Designing a minibinder for a SpoVG family protein

A histidine, whose ring can both pack against a neighbor and form hydrogen bonds, sits on a strand within the binding site of this SpoVG family protein from Oscillospiraceae. Everything said here about structures and binding comes from computation, not measurement.

The target, possibly one domain of the protein: MKFRKINVHPLRGADPRLRAVANILTADGYAINGIRVYEDKGKMYVRFPIVHSEARAWKAGRAANFAFTPCTHAARREIEGAILEAYKMKTGNVAGFEQRSVQ

The starting binder, 90 residues long: LSAEALEELKEELEELTRLGLELQAKSDSGFSSEQISEVKKGIKEVKSIESSLKEMQSQDPGSVDAKEFDDLVAKAAQIEFKLSILLDDQ

Backbone model:
Amino acid sequence: MKFRKINVHPLRGADPRLRAVANILTADGYAINGIRVYEDKGKMYVRFPIVHSEARAWKAGRAANFAFTPCTHAARREIEGAILEAYKMKTGNVAGFEQRSVQ
Amino acid sequence: LSAEALEELKEELEELTRLGLELQAKSDSGFSSEQISEVKKGIKEVKSIESSLKEMQSQDPGSVDAKEFDDLVAKAAQIEFKLSILLDDQ
């Protein structure tokens, strides 16, 4: 999947783990909205949007239908990598997530 | 802030969502200068709403439920993204 525009909106969420919201425009003209970027215990991860009517199934421990989901490991790494790279560029240097602090 | 101020911001976000949908339906015809101005104003309004939400949470952290705050900021970001795409395609 080729991306035309990735908008990462950094925020200090009320959820202390939330770092940003992301929206994507694909080169083919499709928008993917409501992607969330979290950080927990020094690890960053992406949460893909869930179909709103499926929220109760998610809370009940059943698999929810995602409005958008990568279905292969390669697709997941590609889109997550693009989002996380855009996050790093938007927020500047993320040296705190790397173990390098020496110049 | 108050519950009334929060409801006004939500209503403004709903109006801006509707604006984006209406203008998207007309985008193939090209936008008039008035429609371009309306999109630009909409972008400014959604950014102002986000700033107001952040100020409310900063001044009174209990004034907005945590999940509701994050959902509203995400909605504002989505509206801004749509309006920006509409503008860029002109």

The binder initially leans on its third helix. Phe81 lies against target Lys5, Asn7, Asn23, Ile24 and Leu25, while Asp70 hydrogen-bonds to the backbone of target Ala14 and Asp15 in a loop. Asp71 and Asp88 form salt bridges with target Arg36 and Lys5, and Glu50, from the second helix, hydrogen-bonds to that histidine, His9. Each candidate mutates the best design so far and is compared with it. Residues belong to the binder unless assigned to the target.

What follows from changing Ala77 to Glu and Ser84 to Ala, both in the third helix? Computed binding goes down sharply, and no reliable pose emerges. Ala77 rested against target His9, while Ser84 only grazed target Lys5. A long, charged side chain may not fit at 77, though the mutations are not separated.

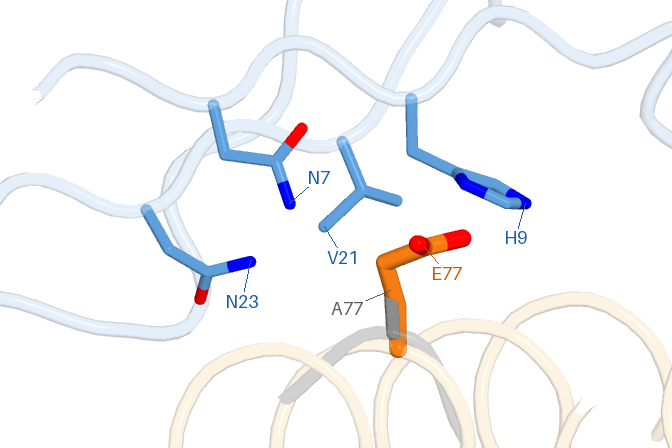
Ala77 to Glu near target Asn7, His9, Val21 and Asn23, with the old side chain gray, the new one orange and target residues blue. These views use one predicted model apiece and draw its polar contacts as dashes; a bond that most other predictions lack is treated as absent in the text.

How does the same helix take Ala66 to Glu and Asp88 to His? The pair is expected to reduce affinity. Glu66 still touches target Ala14, but His88 loses the salt bridge to target Lys5, making the missing negative charge the likelier cause.

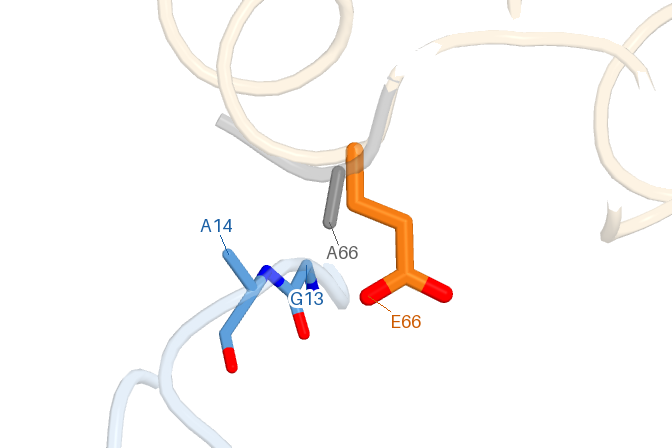
Ala66 to Glu beside target Gly13 and Ala14.

What about Asp70 to Gln, Phe81 to Asn and Asp89 to Glu, all along that helix? The modelled interface deteriorates badly, leaving the binder's placement uncertain. Asp89 merely brushed target Arg4, but the other mutations replace the loop's hydrogen-bonding partner and the broad ring on the strands. Either could account for the loss.

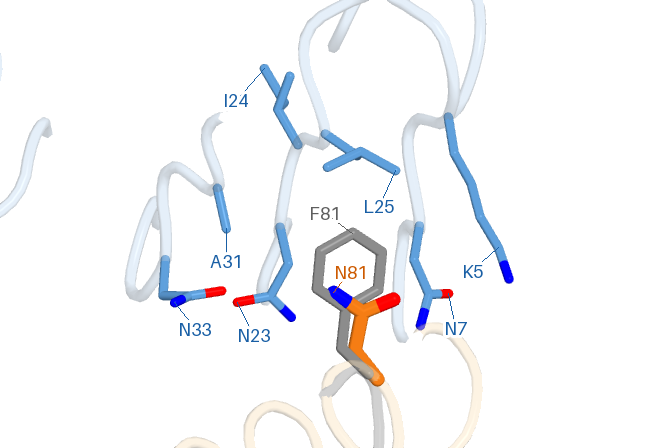
Phe81 to Asn among target Lys5, Asn7, Asn23, Ile24 and Leu25.

Suppose the third helix carries Gln78 to Phe, Phe81 to His and Asp88 to Val? This is computed to be highly unfavorable, with no dependable pose. A bulky ring replaces the glutamine beside target Asn33, position 81 becomes smaller and more polar, and the charge facing target Lys5 disappears. Their shares cannot be told apart.

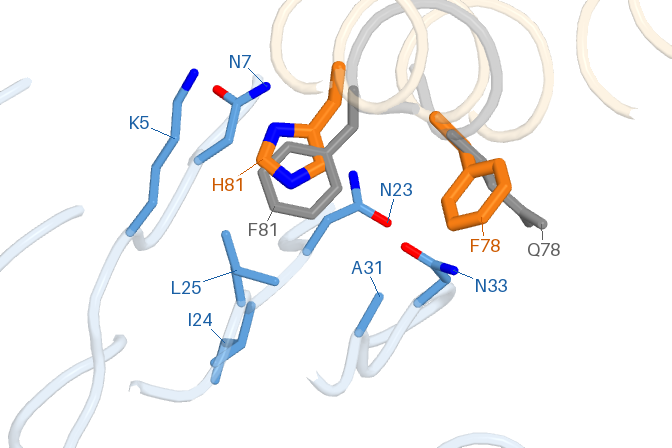
Phe81 to His and Gln78 to Phe near target Asn7, Asn23, Leu25 and Asn33.

What do Glu50 to Gln, Gln57 to Leu and Gln59 to Lys do in the second helix? Computed binding stays about level. None of the new side chains holds a steady contact. Position 50 releases target His9, but Glu12 hydrogen-bonds to it instead, which may compensate, as may new contacts from Glu8 and Ser84.

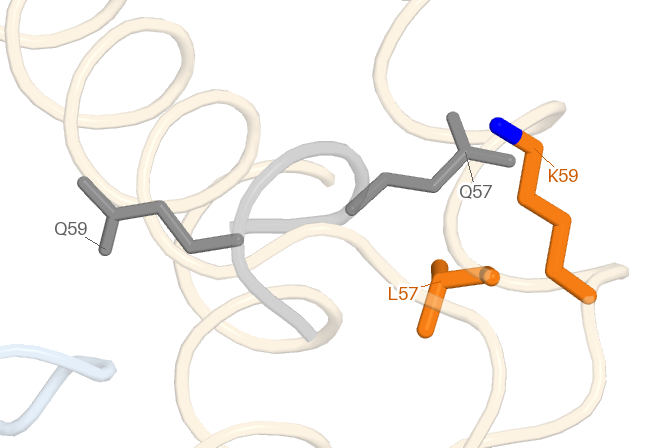
Gln57 to Leu and Gln59 to Lys, with no target residue near enough to draw.

How does Ala74 to Arg fare, back in the third helix? It is expected to reduce affinity. Arginine still lies against target Val21, but Asp71 loses its salt bridge to target Arg36. A long cation plausibly disturbs that nearby pair.

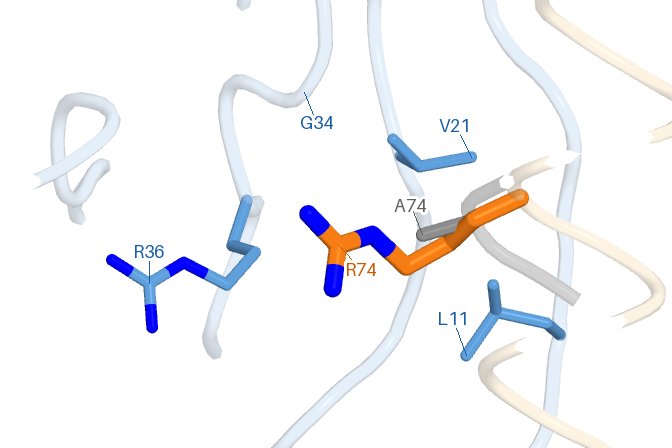
Ala74 to Arg near target Leu11, Val21, Gly34 and Arg36.

And Gln57 to Glu alone, in the second helix? The modelled interface is neither clearly better nor worse. The glutamine only skimmed the target loop from Arg12 to Ala14, and glutamate makes no lasting contact. Glu80 replaces Glu50 in bonding to target His9, suggesting that this partner is interchangeable.

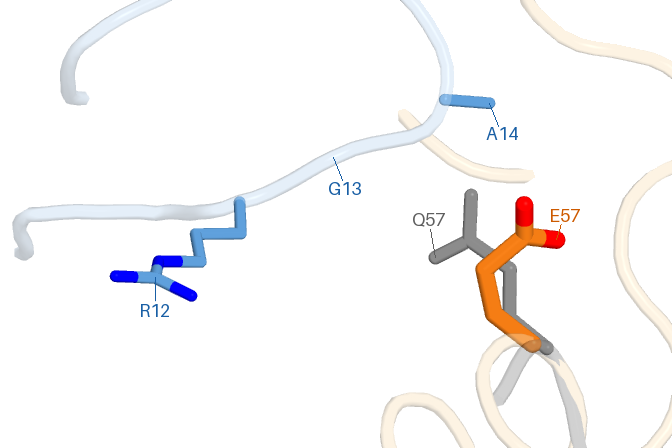
Gln57 to Glu beside target Arg12, Gly13 and Ala14.

What comes of Leu1 to Pro at the amino terminus, with Lys67 to Glu and Gln78 to Ser in the third helix? The set is expected to enhance affinity, and all three are carried forward. Lys67 had no steady partner, whereas Glu67 forms salt bridges with target Arg36 and Arg47 and lies against target Lys59, which now pairs with Asp65. Pro1 makes no contact, and Ser78 keeps the one with target Asn33. Matching an acid to this basic patch is the probable explanation, although it is not tested alone.

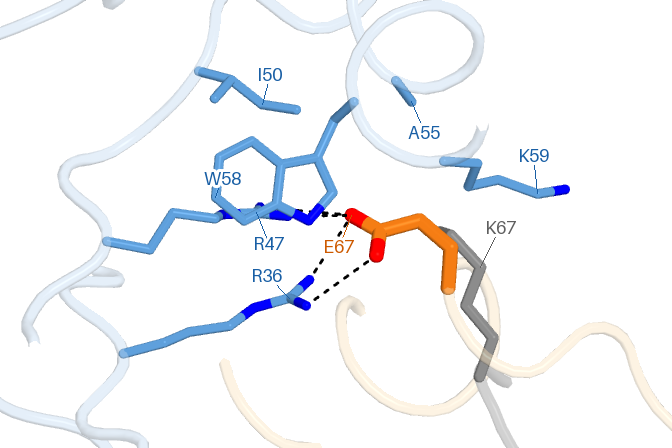
Lys67 to Glu among target Arg36, Arg47, Trp58 and Lys59.

Where do Ala66 to Ser, Glu67 to Ser and Phe69 to Leu, early in that helix, lead? Computed binding goes down. Ser67 hydrogen-bonds to target Lys59 but gives up both arginine salt bridges, and Asp65 loses its own. Ser66 touches target Ala14, while Leu69 loses the contact phenylalanine had there. The result fits a need for charge at 67, without isolating it.

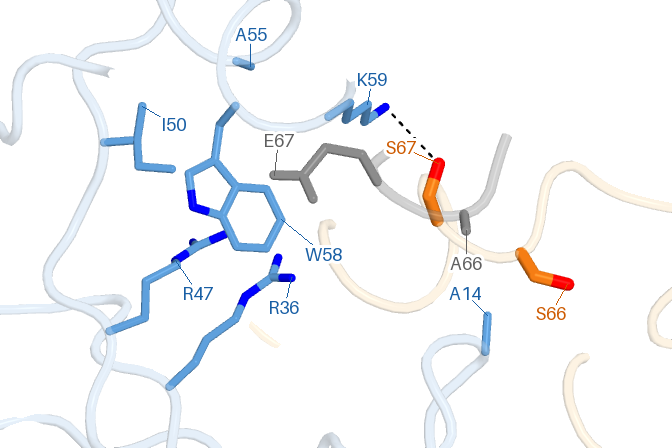
Glu67 to Ser and Ala66 to Ser near target Ala14, Arg36, Arg47 and Lys59.

What happens further along with Val73 to Pro, Ala77 to Val and Ile85 to Met? The modelled interface deteriorates greatly, and no trustworthy pose is found. The original residues met target Leu11, His9 and Val21, and Leu25, respectively. Proline tends to break helices, and branched valine may crowd position 77, but neither can be singled out.

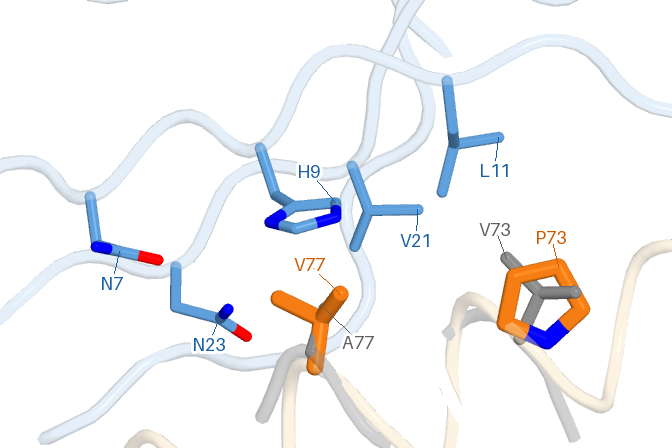
Ala77 to Val and Val73 to Pro near target His9, Leu11 and Val21.

What of Val73 to Leu by itself? It is computed to be favorable and joins the best design so far. Both side chains pack against target Leu11. Ala66 gains a contact with target Ala14 while Gln57 loses target Gly13, so the contacts give no clear explanation. Leucine's longer reach and greater preference for helices may help.

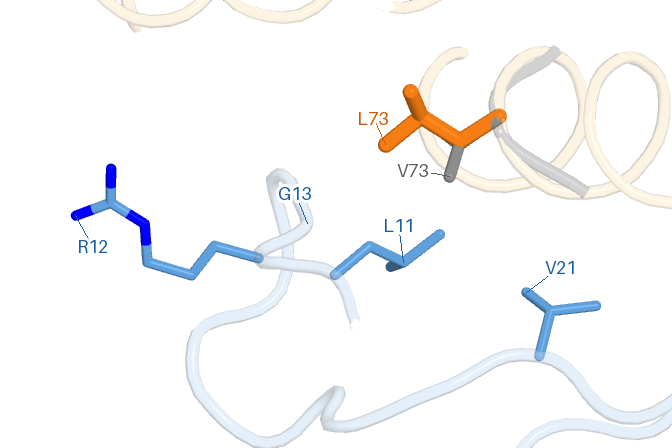
Val73 to Leu beside target Leu11, Arg12, Gly13 and Val21.

How do Ala66 to Leu and Asp70 to Asn play out, a helical turn apart? They are expected to reduce affinity greatly. Leu66 reaches target Ala14 and Asp15. Asn70 hydrogen-bonds to target Asp15 but loses aspartate's backbone bonds and its packing against target Gly13, Ala14 and Leu18. A carboxylate probably suits the loop's backbone amides better, though the bulkier leucine could also interfere.

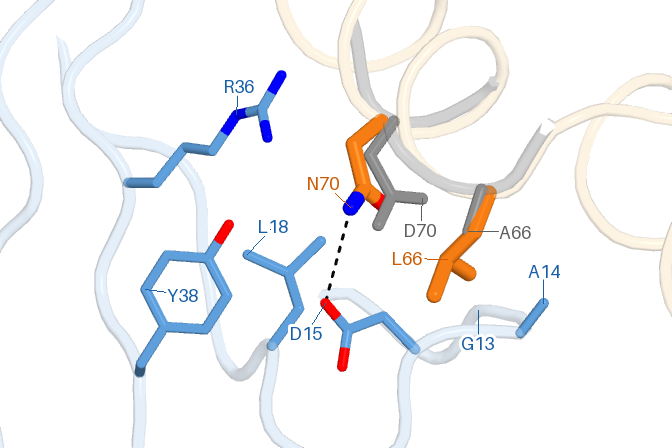
Asp70 to Asn and Ala66 to Leu near target Gly13, Ala14, Asp15 and Leu18.

What is the effect of Phe81 to Leu, late in the third helix? Computed binding goes down steeply. Leucine retains target Asn7 and Asn23 but loses target Lys5, Ile24 and Leu25. This lone mutation suggests that hydrophobicity is not enough, and that the ring's breadth matters.

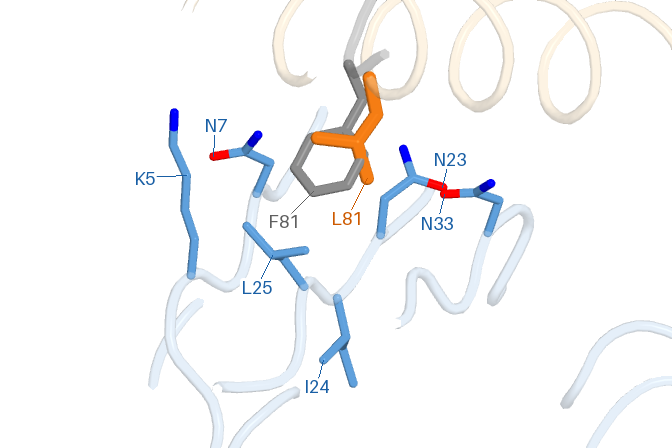
Phe81 to Leu among target Lys5, Asn7, Asn23, Ile24 and Leu25.

What results from Ala5 to Leu in the first helix and Lys54 to Gln in the second? The modelled interface improves, and both are kept. Lys54 scarcely reached target Leu11, whereas Gln54 hydrogen-bonds to the backbone of target Arg12. A neutral amide may sit more easily beside arginine than lysine does. Position 5 has no steady contact before or after, but an indirect contribution remains possible.

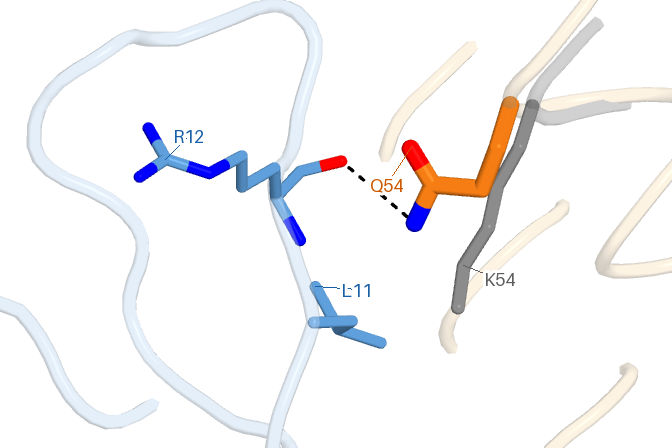
Lys54 to Gln beside target Leu11 and Arg12.

How does the third helix respond to Ser84 to Glu? The mutation is computed to be unfavorable. Serine had no steady contact, and glutamate only brushes target Lys5 and Asn7, forming no salt bridge. These contacts leave the decline unexplained.

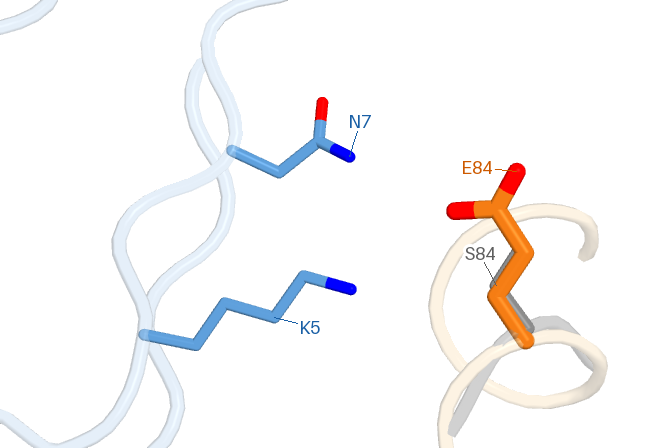
Ser84 to Glu near target Lys5 and Asn7.

What do Ala3 to Lys and Leu21 to Asn in the first helix do alongside Ala74 to Val in the third? Computed binding goes down. Val74 adds target Gly34 and Arg36 to its contact with target Val21, and Ser78 gains hydrogen bonds, so more contacts need not help. Positions 3 and 21 stay clear of the target. Valine may crowd the interface, or losing Leu21 may loosen the binder's fold.

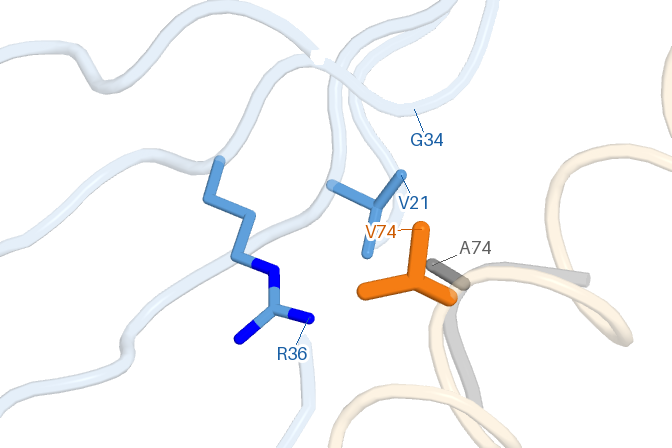
Ala74 to Val beside target Val21, Gly34 and Arg36.

The best design overall carries Leu1 to Pro, Ala5 to Leu, Lys54 to Gln, Lys67 to Glu, Val73 to Leu and Gln78 to Ser. It has a confidently modelled interface and is predicted to bind far better than the start.

Its sequence: PSAELLEELKEELEELTRLGLELQAKSDSGFSSEQISEVKKGIKEVKSIESSLQEMQSQDPGSVDAEEFDDLLAKAASIEFKLSILLDDQ

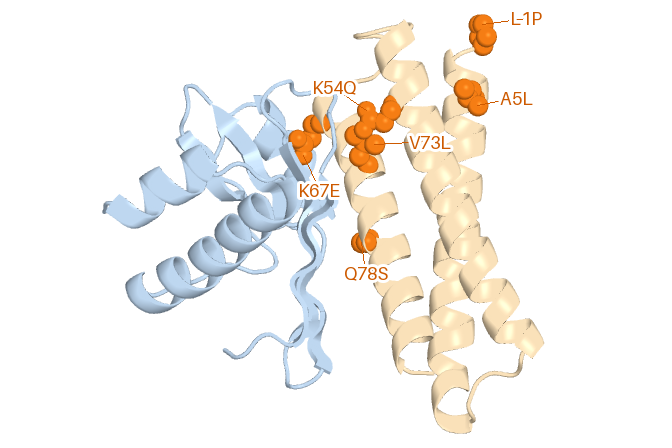
The final complex, with the target pale blue, the binder pale orange and the side chains that differ from the start as orange spheres.

For this target, the predictions favor a helix anchored by phenylalanine at 81 on the strands and aspartate at 70 against the loop backbone. They favor acids facing the target's basic residues: Glu67 toward Arg36 and Arg47, Asp71 toward Arg36, Asp65 toward Lys59 and Asp88 toward Lys5. Leucine suits 73, beside target Leu11, and glutamine appears to suit 54, while positions 50 and 57 seem more forgiving.

The predictions argue against leucine at 81, arginine at 74 and glutamate at 84. On the weaker evidence of combined mutations, they also discourage enlarging the alanines at 74 and 77, putting proline inside the binding helix, and removing the negative charge at 67, 70 or 88.